# Mutating a minibinder against riboflavin kinase

Target, riboflavin kinase from a Spirochaetota bacterium: MIVIGSIIHNILPNFEVLSGKVVPGANRGKLLGFPTANLDITEETLPPAGIYAVWVRIEQEGMWRPGAANVGVNPTFGEKKKKMEVHLLEYNDNLYGRTLEVVPVAYIRPEKTFKNPGKLIRQMNRDCRKVKNLLSRAEIPGSR

Starting binder, 78 residues: QIKFDASKFKGFKRDDLAKVFNKQLDKFIKEKDGKATEEDLEKFLKSFVKDMKKAGVSEPDISFIQRLFFSIIVDMEE

This is the structural model for those sequences.
């Protein structure tokens, strides 16, 4: 059994803050109880494709909130373009038009395609539990 | 101690980097007979990061490995 006390500060890179406005998107998770914000972020600044535990701040104000970010490739009109969608845990307000700051902390898993909504819901629940656990081990941006 | 061969990173895709990292981490843990200390794991990561930089791996890909390692270490604690 490994106790992760002192090395956590030496593992993570410096905080990288991504910023983007919430724009219209498919928001396929909304009907399943996992509304997502589609972010207008420069593709070149996005981390590799996958699911991430992230800190999120709304309109550069208030507290950093836990989130699950999906960095994925969207084959729109024959193009493969990397983009970010973020689900804020336990957050209900409409985010369209708002600017979000996103700090990726931990890589959780590769993207998966789900044909079965029940499997997607179960995976999203596992992701949210993992986000909470990972972020409980991480520093909040600006706390140092 | 695991020695990273920088010559194999030339032209590496991001998915391949994660696979190399996972294989080397598994080998490292096996060499420690499951008794890897916190210090052992930190040294392993620092050595791997150093080798990635020497091989010309981009900073975003290095950050990705660090974020992956963080998840792996937290999972080990559970």
């Amino acid at each position: 059994m490994i106790v992760i006390g002192s090395i956590i500060h030496n593992i993570l890179p410096n905080f990288e803050v991504l910023s983007g406005k919430v724009v219209p998107g498919a928001n396929r998770g909304k009907l399943l109880g996992f509304p997502t914000a589609n972010l207008d972020i420069t593709e070149e600044t996005l981390p590799p494709a996958g699911i991430y535990a992230v800190w999120v701040r709304i309109e550069q104000e208030g507290m950093w909130r836990p989130g699950a970010a999906n960095v994925g490739v969207n084959p729109t009109f024959g193009e493969k373009k990397k983009k970010m969608e973020v689900h804020l845990l336990e957050y209900n307000d409409n985010l369209y038009g708002r600017t979000l700051e996103v700090v990726p902390v931990a890589y959780i898993r590769p993207e998966k395609t789900f044909k079965n909504p029940g499997k997607l819901i179960r995976q999203m629940n596992r992701d949210c539990r993992k986000v909470k656990n990972l972020l409980s081990r991480a520093e909040i941006p600006g706390s140092r | 101690q695991i020695k990273f061969d920088a010559s194999k990173f030339k032209g590496f895709k991001r998915d391949d980097l994660a696979k190399v990292f996972n294989k080397q981490l598994d080998k490292f843990i096996k060499e420690k007979d499951g008794k890897a200390t916190e210090e052992d794991l930190e040294k392993f990561l620092k050595s791997f990061v150093k080798d990635m930089k020497k091989a010309g791996v981009s900073e975003p890909d290095i950050s990705f490995i660090q974020r992956l390692f963080f998840s792996i270490i937290v999972d080990m604690e559970e």

The binder's third helix lay across a largely hydrophobic site, between the target's helical Ile4, Ile8, Ile11 and Leu134 and its strand from Pro104 to Tyr107. Binder helix 2 met target Ile2, Ile7 and Asn10, while helix 1 reached target Pro48. All structures, and all gains or losses in binding, were computed rather than measured. Each candidate was built from and compared with the parent sequence, the best design up to that point.

## 1. R14W and V74E

With R14W and V74E, the candidate came out far behind in the prediction. It could not be placed reliably on the target. In helix 3, Val74 had rested against target Leu134 and Arg137, a partly greasy spot where burying glutamate could be costly. Tryptophan, replacing helix 1's Arg14, may also have crowded target Pro48.

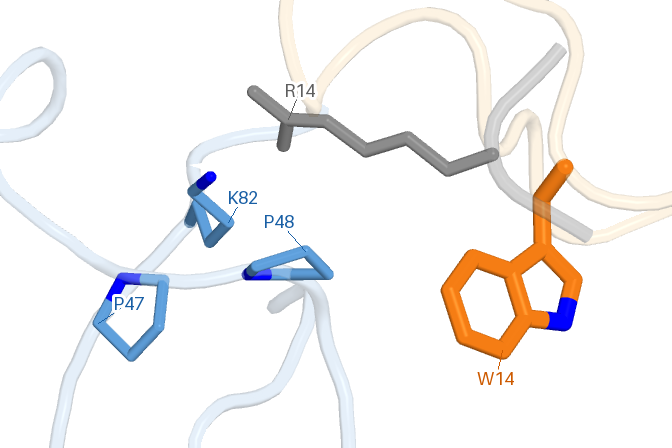
R14W laid onto the parent's pose, with the old side chain gray, the new one orange and target Pro47, Pro48 and Lys82 blue. Here and below, any dashes link polar atoms that lie close in one sampled model; only those that persist from model to model count as bonds in the text.

## 2. R14P and A18E

The prediction put R14P with A18E ahead, making this the parent sequence. In helix 1, proline kept the contact with target Pro48 while removing a positive charge near target Lys82, plausibly relieving repulsion. Glu18 grazed target Tyr107, where alanine had made no lasting contact.

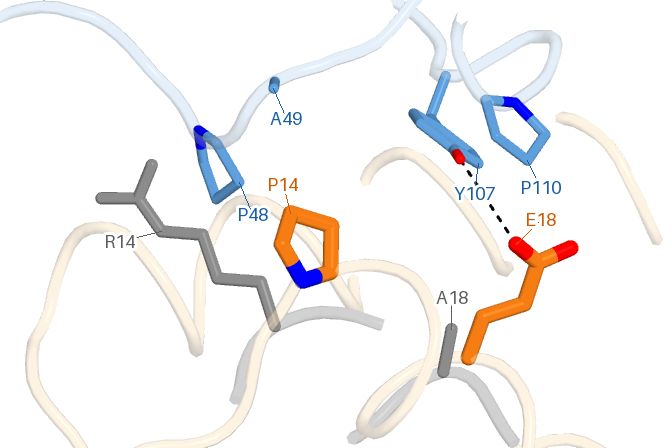
R14P and A18E near target Pro48 and Tyr107, with the old binder laid onto the new pose.

## 3. Q66V and D75P

Q66V and D75P fell far behind in the prediction, leaving no dependable pose. In helix 3, Gln66 had leaned on target Pro13 and Asp75 had formed a salt bridge with target Lys130. Proline cannot replace that charge and, like valine to a lesser degree, tends to destabilize helices.

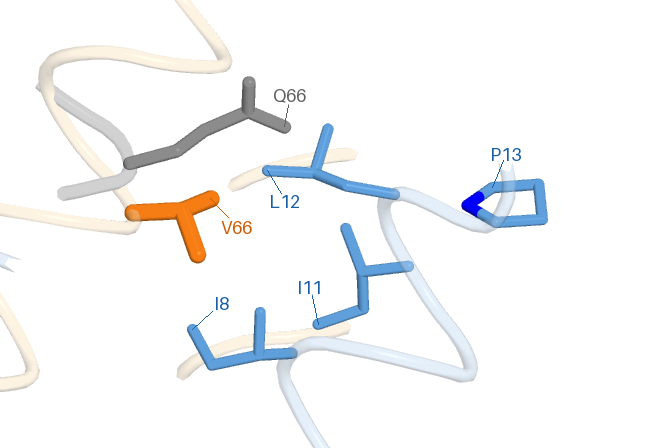
Q66V beside target Ile11, Leu12 and Pro13.

## 4. F70I and E77A

F70I with E77A came out behind in the prediction. The smaller Ile70, on helix 3, retained target Ile8 and reached Phe15 and Ala106, but lost Ile11, Leu12, Leu134, Arg137 and Ala138. Ala77 touched target Ile4 but gave up the salt bridge to Arg137. Either loss could have mattered.

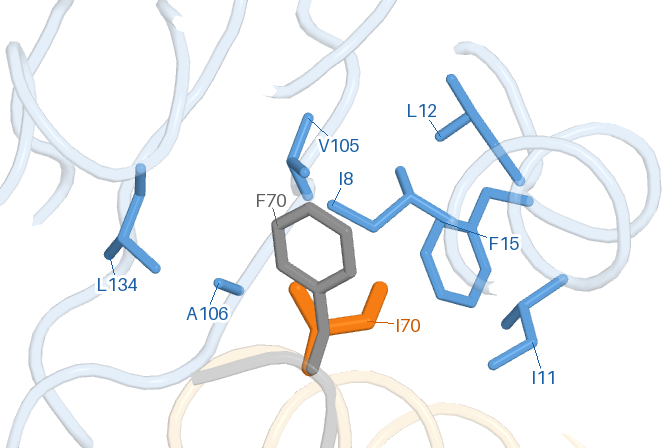
F70I among target Ile8, Phe15, Ala106 and Leu134.

## 5. S63M and F70M

The candidate carrying S63M and F70M trailed in the prediction. Flexible Met70 still reached target Leu134 but let go of Ile8 and Ile11, suggesting a poorer fit than the ring. Earlier in helix 3, Met63 merely brushed target Phe15, whereas serine had sat against Pro13.

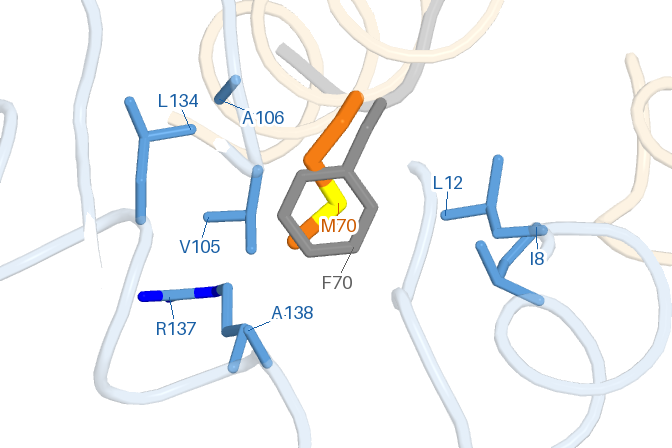
F70M among target Leu12, Ala106, Leu134 and Arg137.

## 6. D61N and F64Y

D61N and F64Y finished behind in the prediction. In helix 3, Asn61 skimmed target Pro48 as aspartate had, and Tyr64 met target Pro48 and Tyr107 as phenylalanine had. These unchanged contacts did not explain the result.

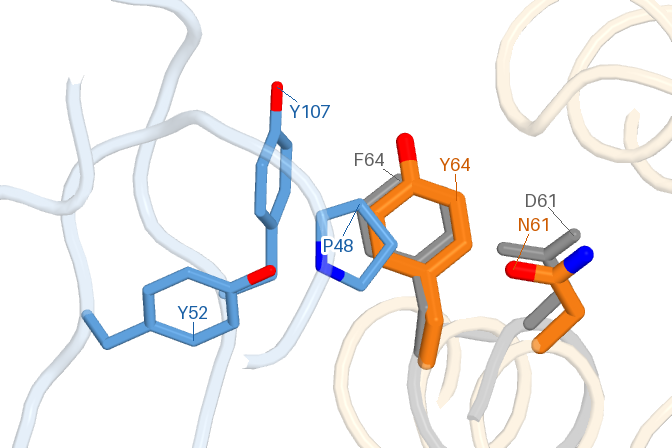
F64Y and D61N near target Pro48, Tyr52 and Tyr107.

## 7. E18A and E42L

E18A with E42L came out ahead in the prediction and became the parent sequence. Restoring Ala18 removed only a glancing touch on target Tyr107. On helix 2, Leu42 gave up glutamate's hydrogen bond to target Asn10 but stayed against Ile7 and Asn10. A nonpolar side chain probably suited this isoleucine-rich surface better.

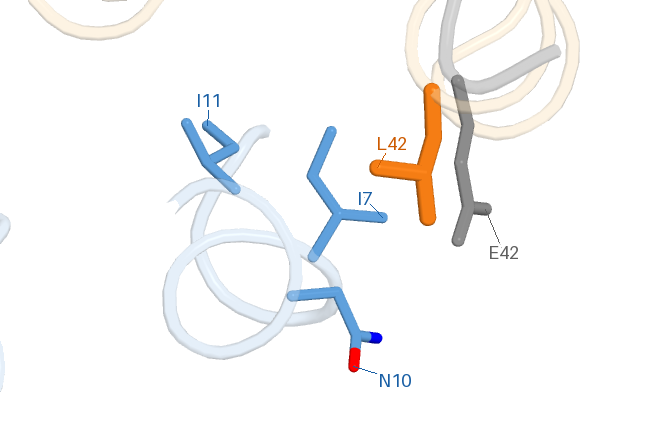
E42L beside target Ile7, Asn10 and Ile11.

## 8. E38Q and V74Y

The prediction left E38Q with V74Y far behind, without a trustworthy pose. Helix 2's Glu38 had hydrogen-bonded to target Ser6 and lain against Ile7, and neutral glutamine might hold less well there. Tyrosine may also have been too bulky for Val74's place by target Leu134, one helical turn from the binder's Phe70.

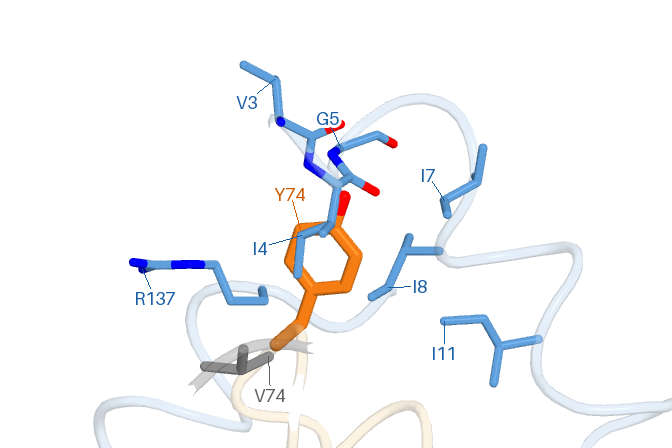
V74Y laid onto the parent's pose, near target Ile4, Ile8 and Arg137.

## 9. P60K and R67L

P60K and R67L came out behind in the prediction. In helix 3, Leu67 preserved the contacts along the target strand but lost arginine's salt bridge to Glu16 and hydrogen bond to the Pro104 backbone. Where Pro60 had grazed target Pro48, lysine bonded to the Glu44 and Leu46 backbones, but brought a like charge near Lys82.

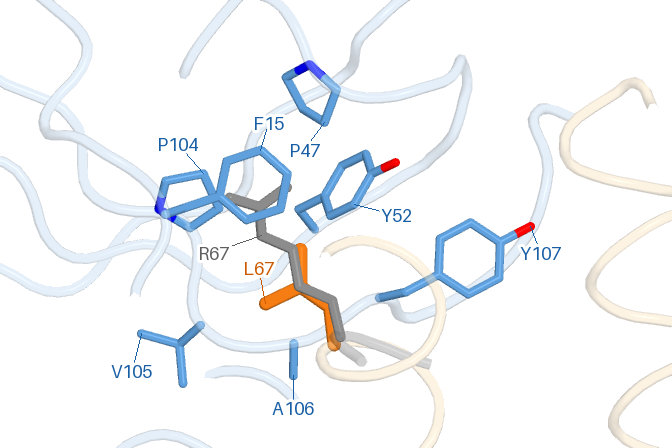
R67L beside target Tyr52, Pro104 and Tyr107.

## 10. R67L and V74Y

Combining R67L with V74Y put the candidate far behind in the prediction. Its position on the target was uncertain. Leucine could not supply Arg67's polar links to target Glu16 and Pro104, but it had still allowed a pose in candidate 9. Suspicion therefore fell on tyrosine crowding the space by target Leu134.

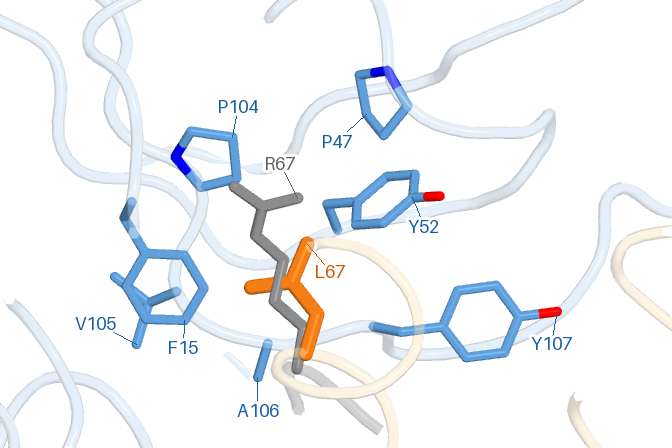
R67L near target Phe15, Tyr52 and Pro104.

## 11. F70I and V74Y

Together, F70I and V74Y moved ahead in the prediction and were carried forward as the parent sequence. Ile70 nestled among target Ile8, Ile11, Phe15, Val105, Ala106 and Leu134, releasing Arg137 and Ala138. Tyr74 kept target Leu134 and spread over Ile4, Lys130 and Asn133. Binder Arg67 lost its salt bridge to target Glu16.

Both mutations had previously appeared in losing candidates with other partners. A likely reading is that shrinking residue 70 made room for the ring at 74, which in turn covered surface that isoleucine could not.

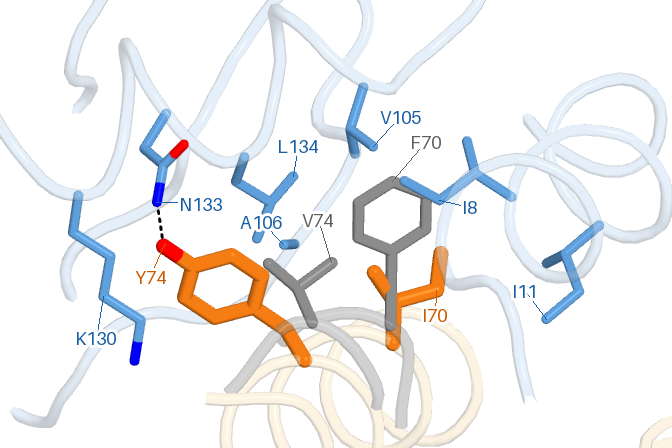
F70I and V74Y among target Ile8, Ile11, Lys130, Asn133 and Leu134.

## 12. P60K and R67L

On the new parent sequence, P60K with R67L landed behind in the prediction. Lys60 bonded to the target's Glu44 backbone but again approached Lys82. Leu67 matched arginine's nonpolar contacts yet lacked its hydrogen bond to target Pro104. Since the parent had no Glu16 salt bridge to lose, that missing bond or the repulsion seemed the likelier cause.

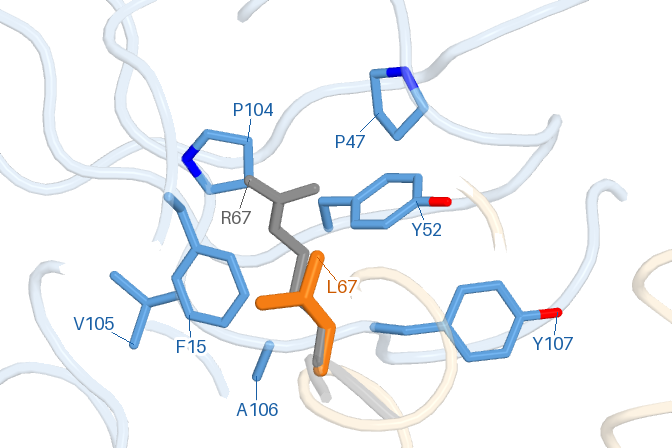
R67L against the target strand from Pro104 to Tyr107.

## 13. E38L and S71D

E38L and S71D dropped far behind in the prediction, and no convincing pose emerged. Leucine could not reproduce Glu38's hydrogen bond to target Ser6. In helix 3, Ser71 had bonded to the target's Tyr107 backbone, a close fit that a larger, charged aspartate might disrupt.

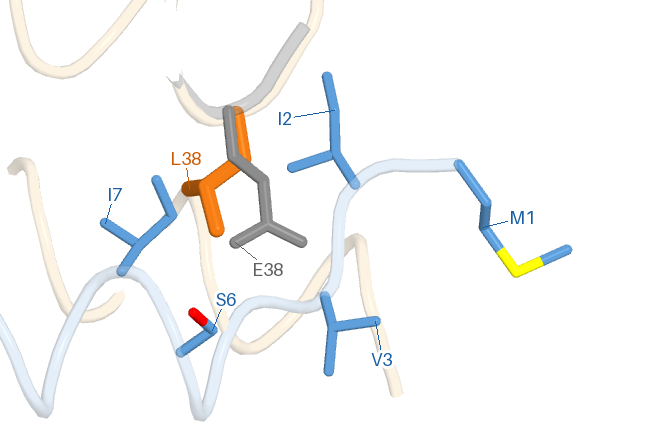
E38L laid onto the parent's pose, near target Ile2, Ser6 and Ile7.

## 14. R67L and Y74F

The prediction placed R67L with Y74F behind. Phe74 kept tyrosine's contacts and added target Arg137, while binder Ile70 slipped away from target Phe15, Val105 and Leu134. Leu67 again lacked the bond to target Pro104. That recurring loss suggested arginine's polar tip mattered, although R67L was never tested alone.

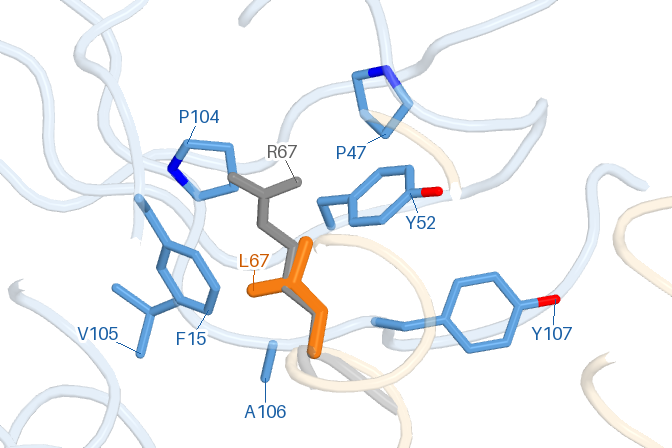
R67L near target Tyr52, Pro104 and Ala106.

## 15. L41A and E77G

With L41A and E77G, the candidate ended far behind in the prediction. Neither small residue stayed in touch with the target. Helix 2 lost Leu41's contact with target Ile2, and helix 3 lost Glu77's contact with target Ile4 and salt bridge to Arg137. Glycine may also have frayed the helix end.

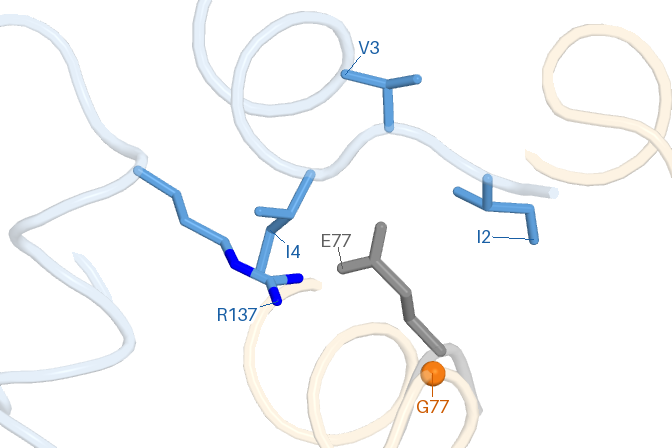
E77G near target Ile4 and Arg137.

## 16. L42F and Y74S

L42F with Y74S came out far behind in the prediction. Phe42 retained target Asn10 but lost Ile7 and Ile11, so more bulk brought less contact. Ser74 still touched target Ile4 and Leu134 but could not reach Lys130 or Asn133, probably leaving the ring's space underfilled.

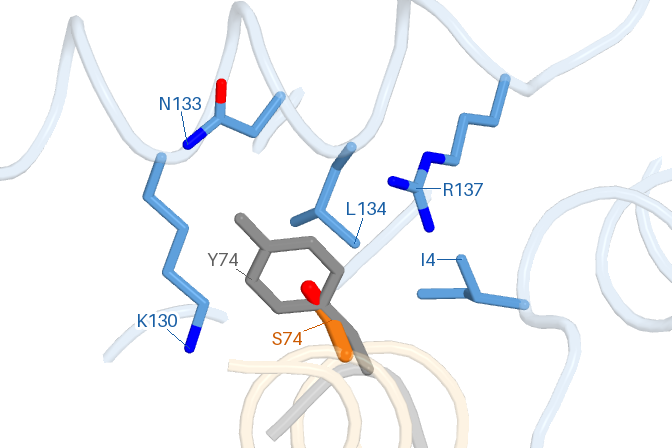
Y74S among target Ile4, Lys130, Asn133 and Leu134.

## 17. E38G and L42F

E38G and L42F lagged behind in the prediction. Gly38 lost the hydrogen bond to target Ser6 and only skimmed Val3 and Ile7. Phe42 held target Asn10 and Ile11 but again missed Ile7, suggesting that leucine's branched shape fitted this surface better.

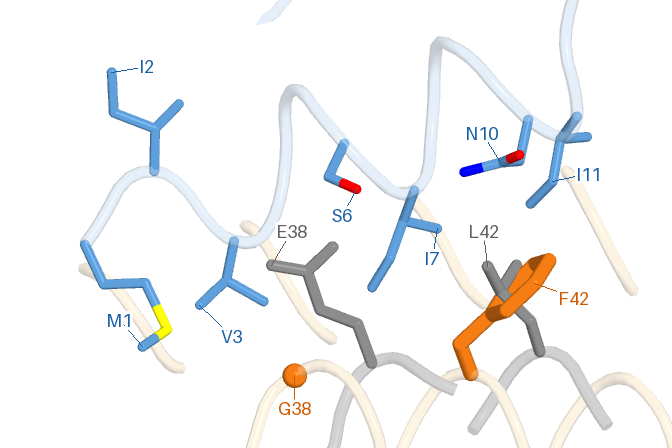
L42F and E38G near target Ser6, Ile7, Asn10 and Ile11.

## 18. E38D and I70V

E38D with I70V came out behind in the prediction. The shorter Asp38 kept target Ile7 and gained Ile2, but bonded to the Val3 backbone instead of Ser6. Val70 lost target Ile11, Phe15 and Val105, so trimming this side chain further apparently left a gap.

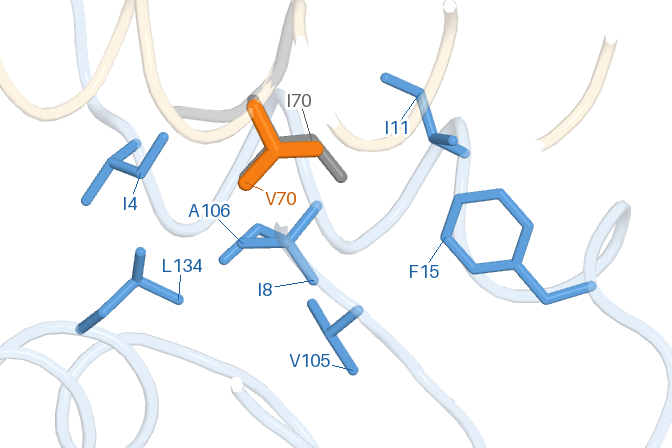
I70V among target Ile8, Ile11, Phe15 and Val105.

## The resulting design

Candidate 11 was the best overall. Carrying R14P, E42L, F70I and V74Y, it came out far ahead of the starting binder in the prediction, with a confidently modelled interface.

Final sequence: QIKFDASKFKGFKPDDLAKVFNKQLDKFIKEKDGKATEEDLLKFLKSFVKDMKKAGVSEPDISFIQRLFISIIYDMEE

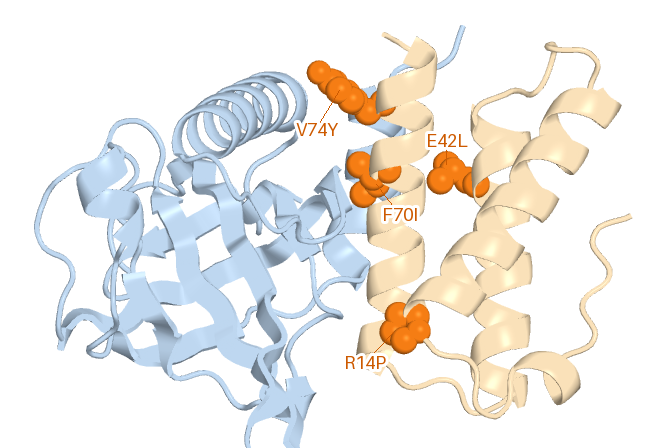
The final complex, with the target pale blue, the binder pale orange and side chains that differ from the start as orange spheres.

## What this target wants

The predictions favored a closely fitted hydrophobic core on binder helix 3: medium-sized Ile70 between the target's helices and strand, paired with aromatic Tyr74 over target Ile4, Lys130, Asn133 and Leu134. Binder Phe64 covered target Pro48, Tyr52 and Tyr107. On helix 2, leucines at 41 and 42 suited the target's exposed isoleucines.

Around this core, the favored designs kept specific polar links from binder to target: Glu38 to Ser6, Arg67 and Ser71 to the strand backbone, Asp75 to Lys130, and Glu77 to Arg137.

The predictions disfavored positive charge near target Lys82, large rings at both binder positions 70 and 74, a ring at 42, small residues replacing core side chains, and proline or glycine late in helix 3. Because mutations came in pairs, these individual preferences remain inferences, and positions 70 and 74 are best chosen together.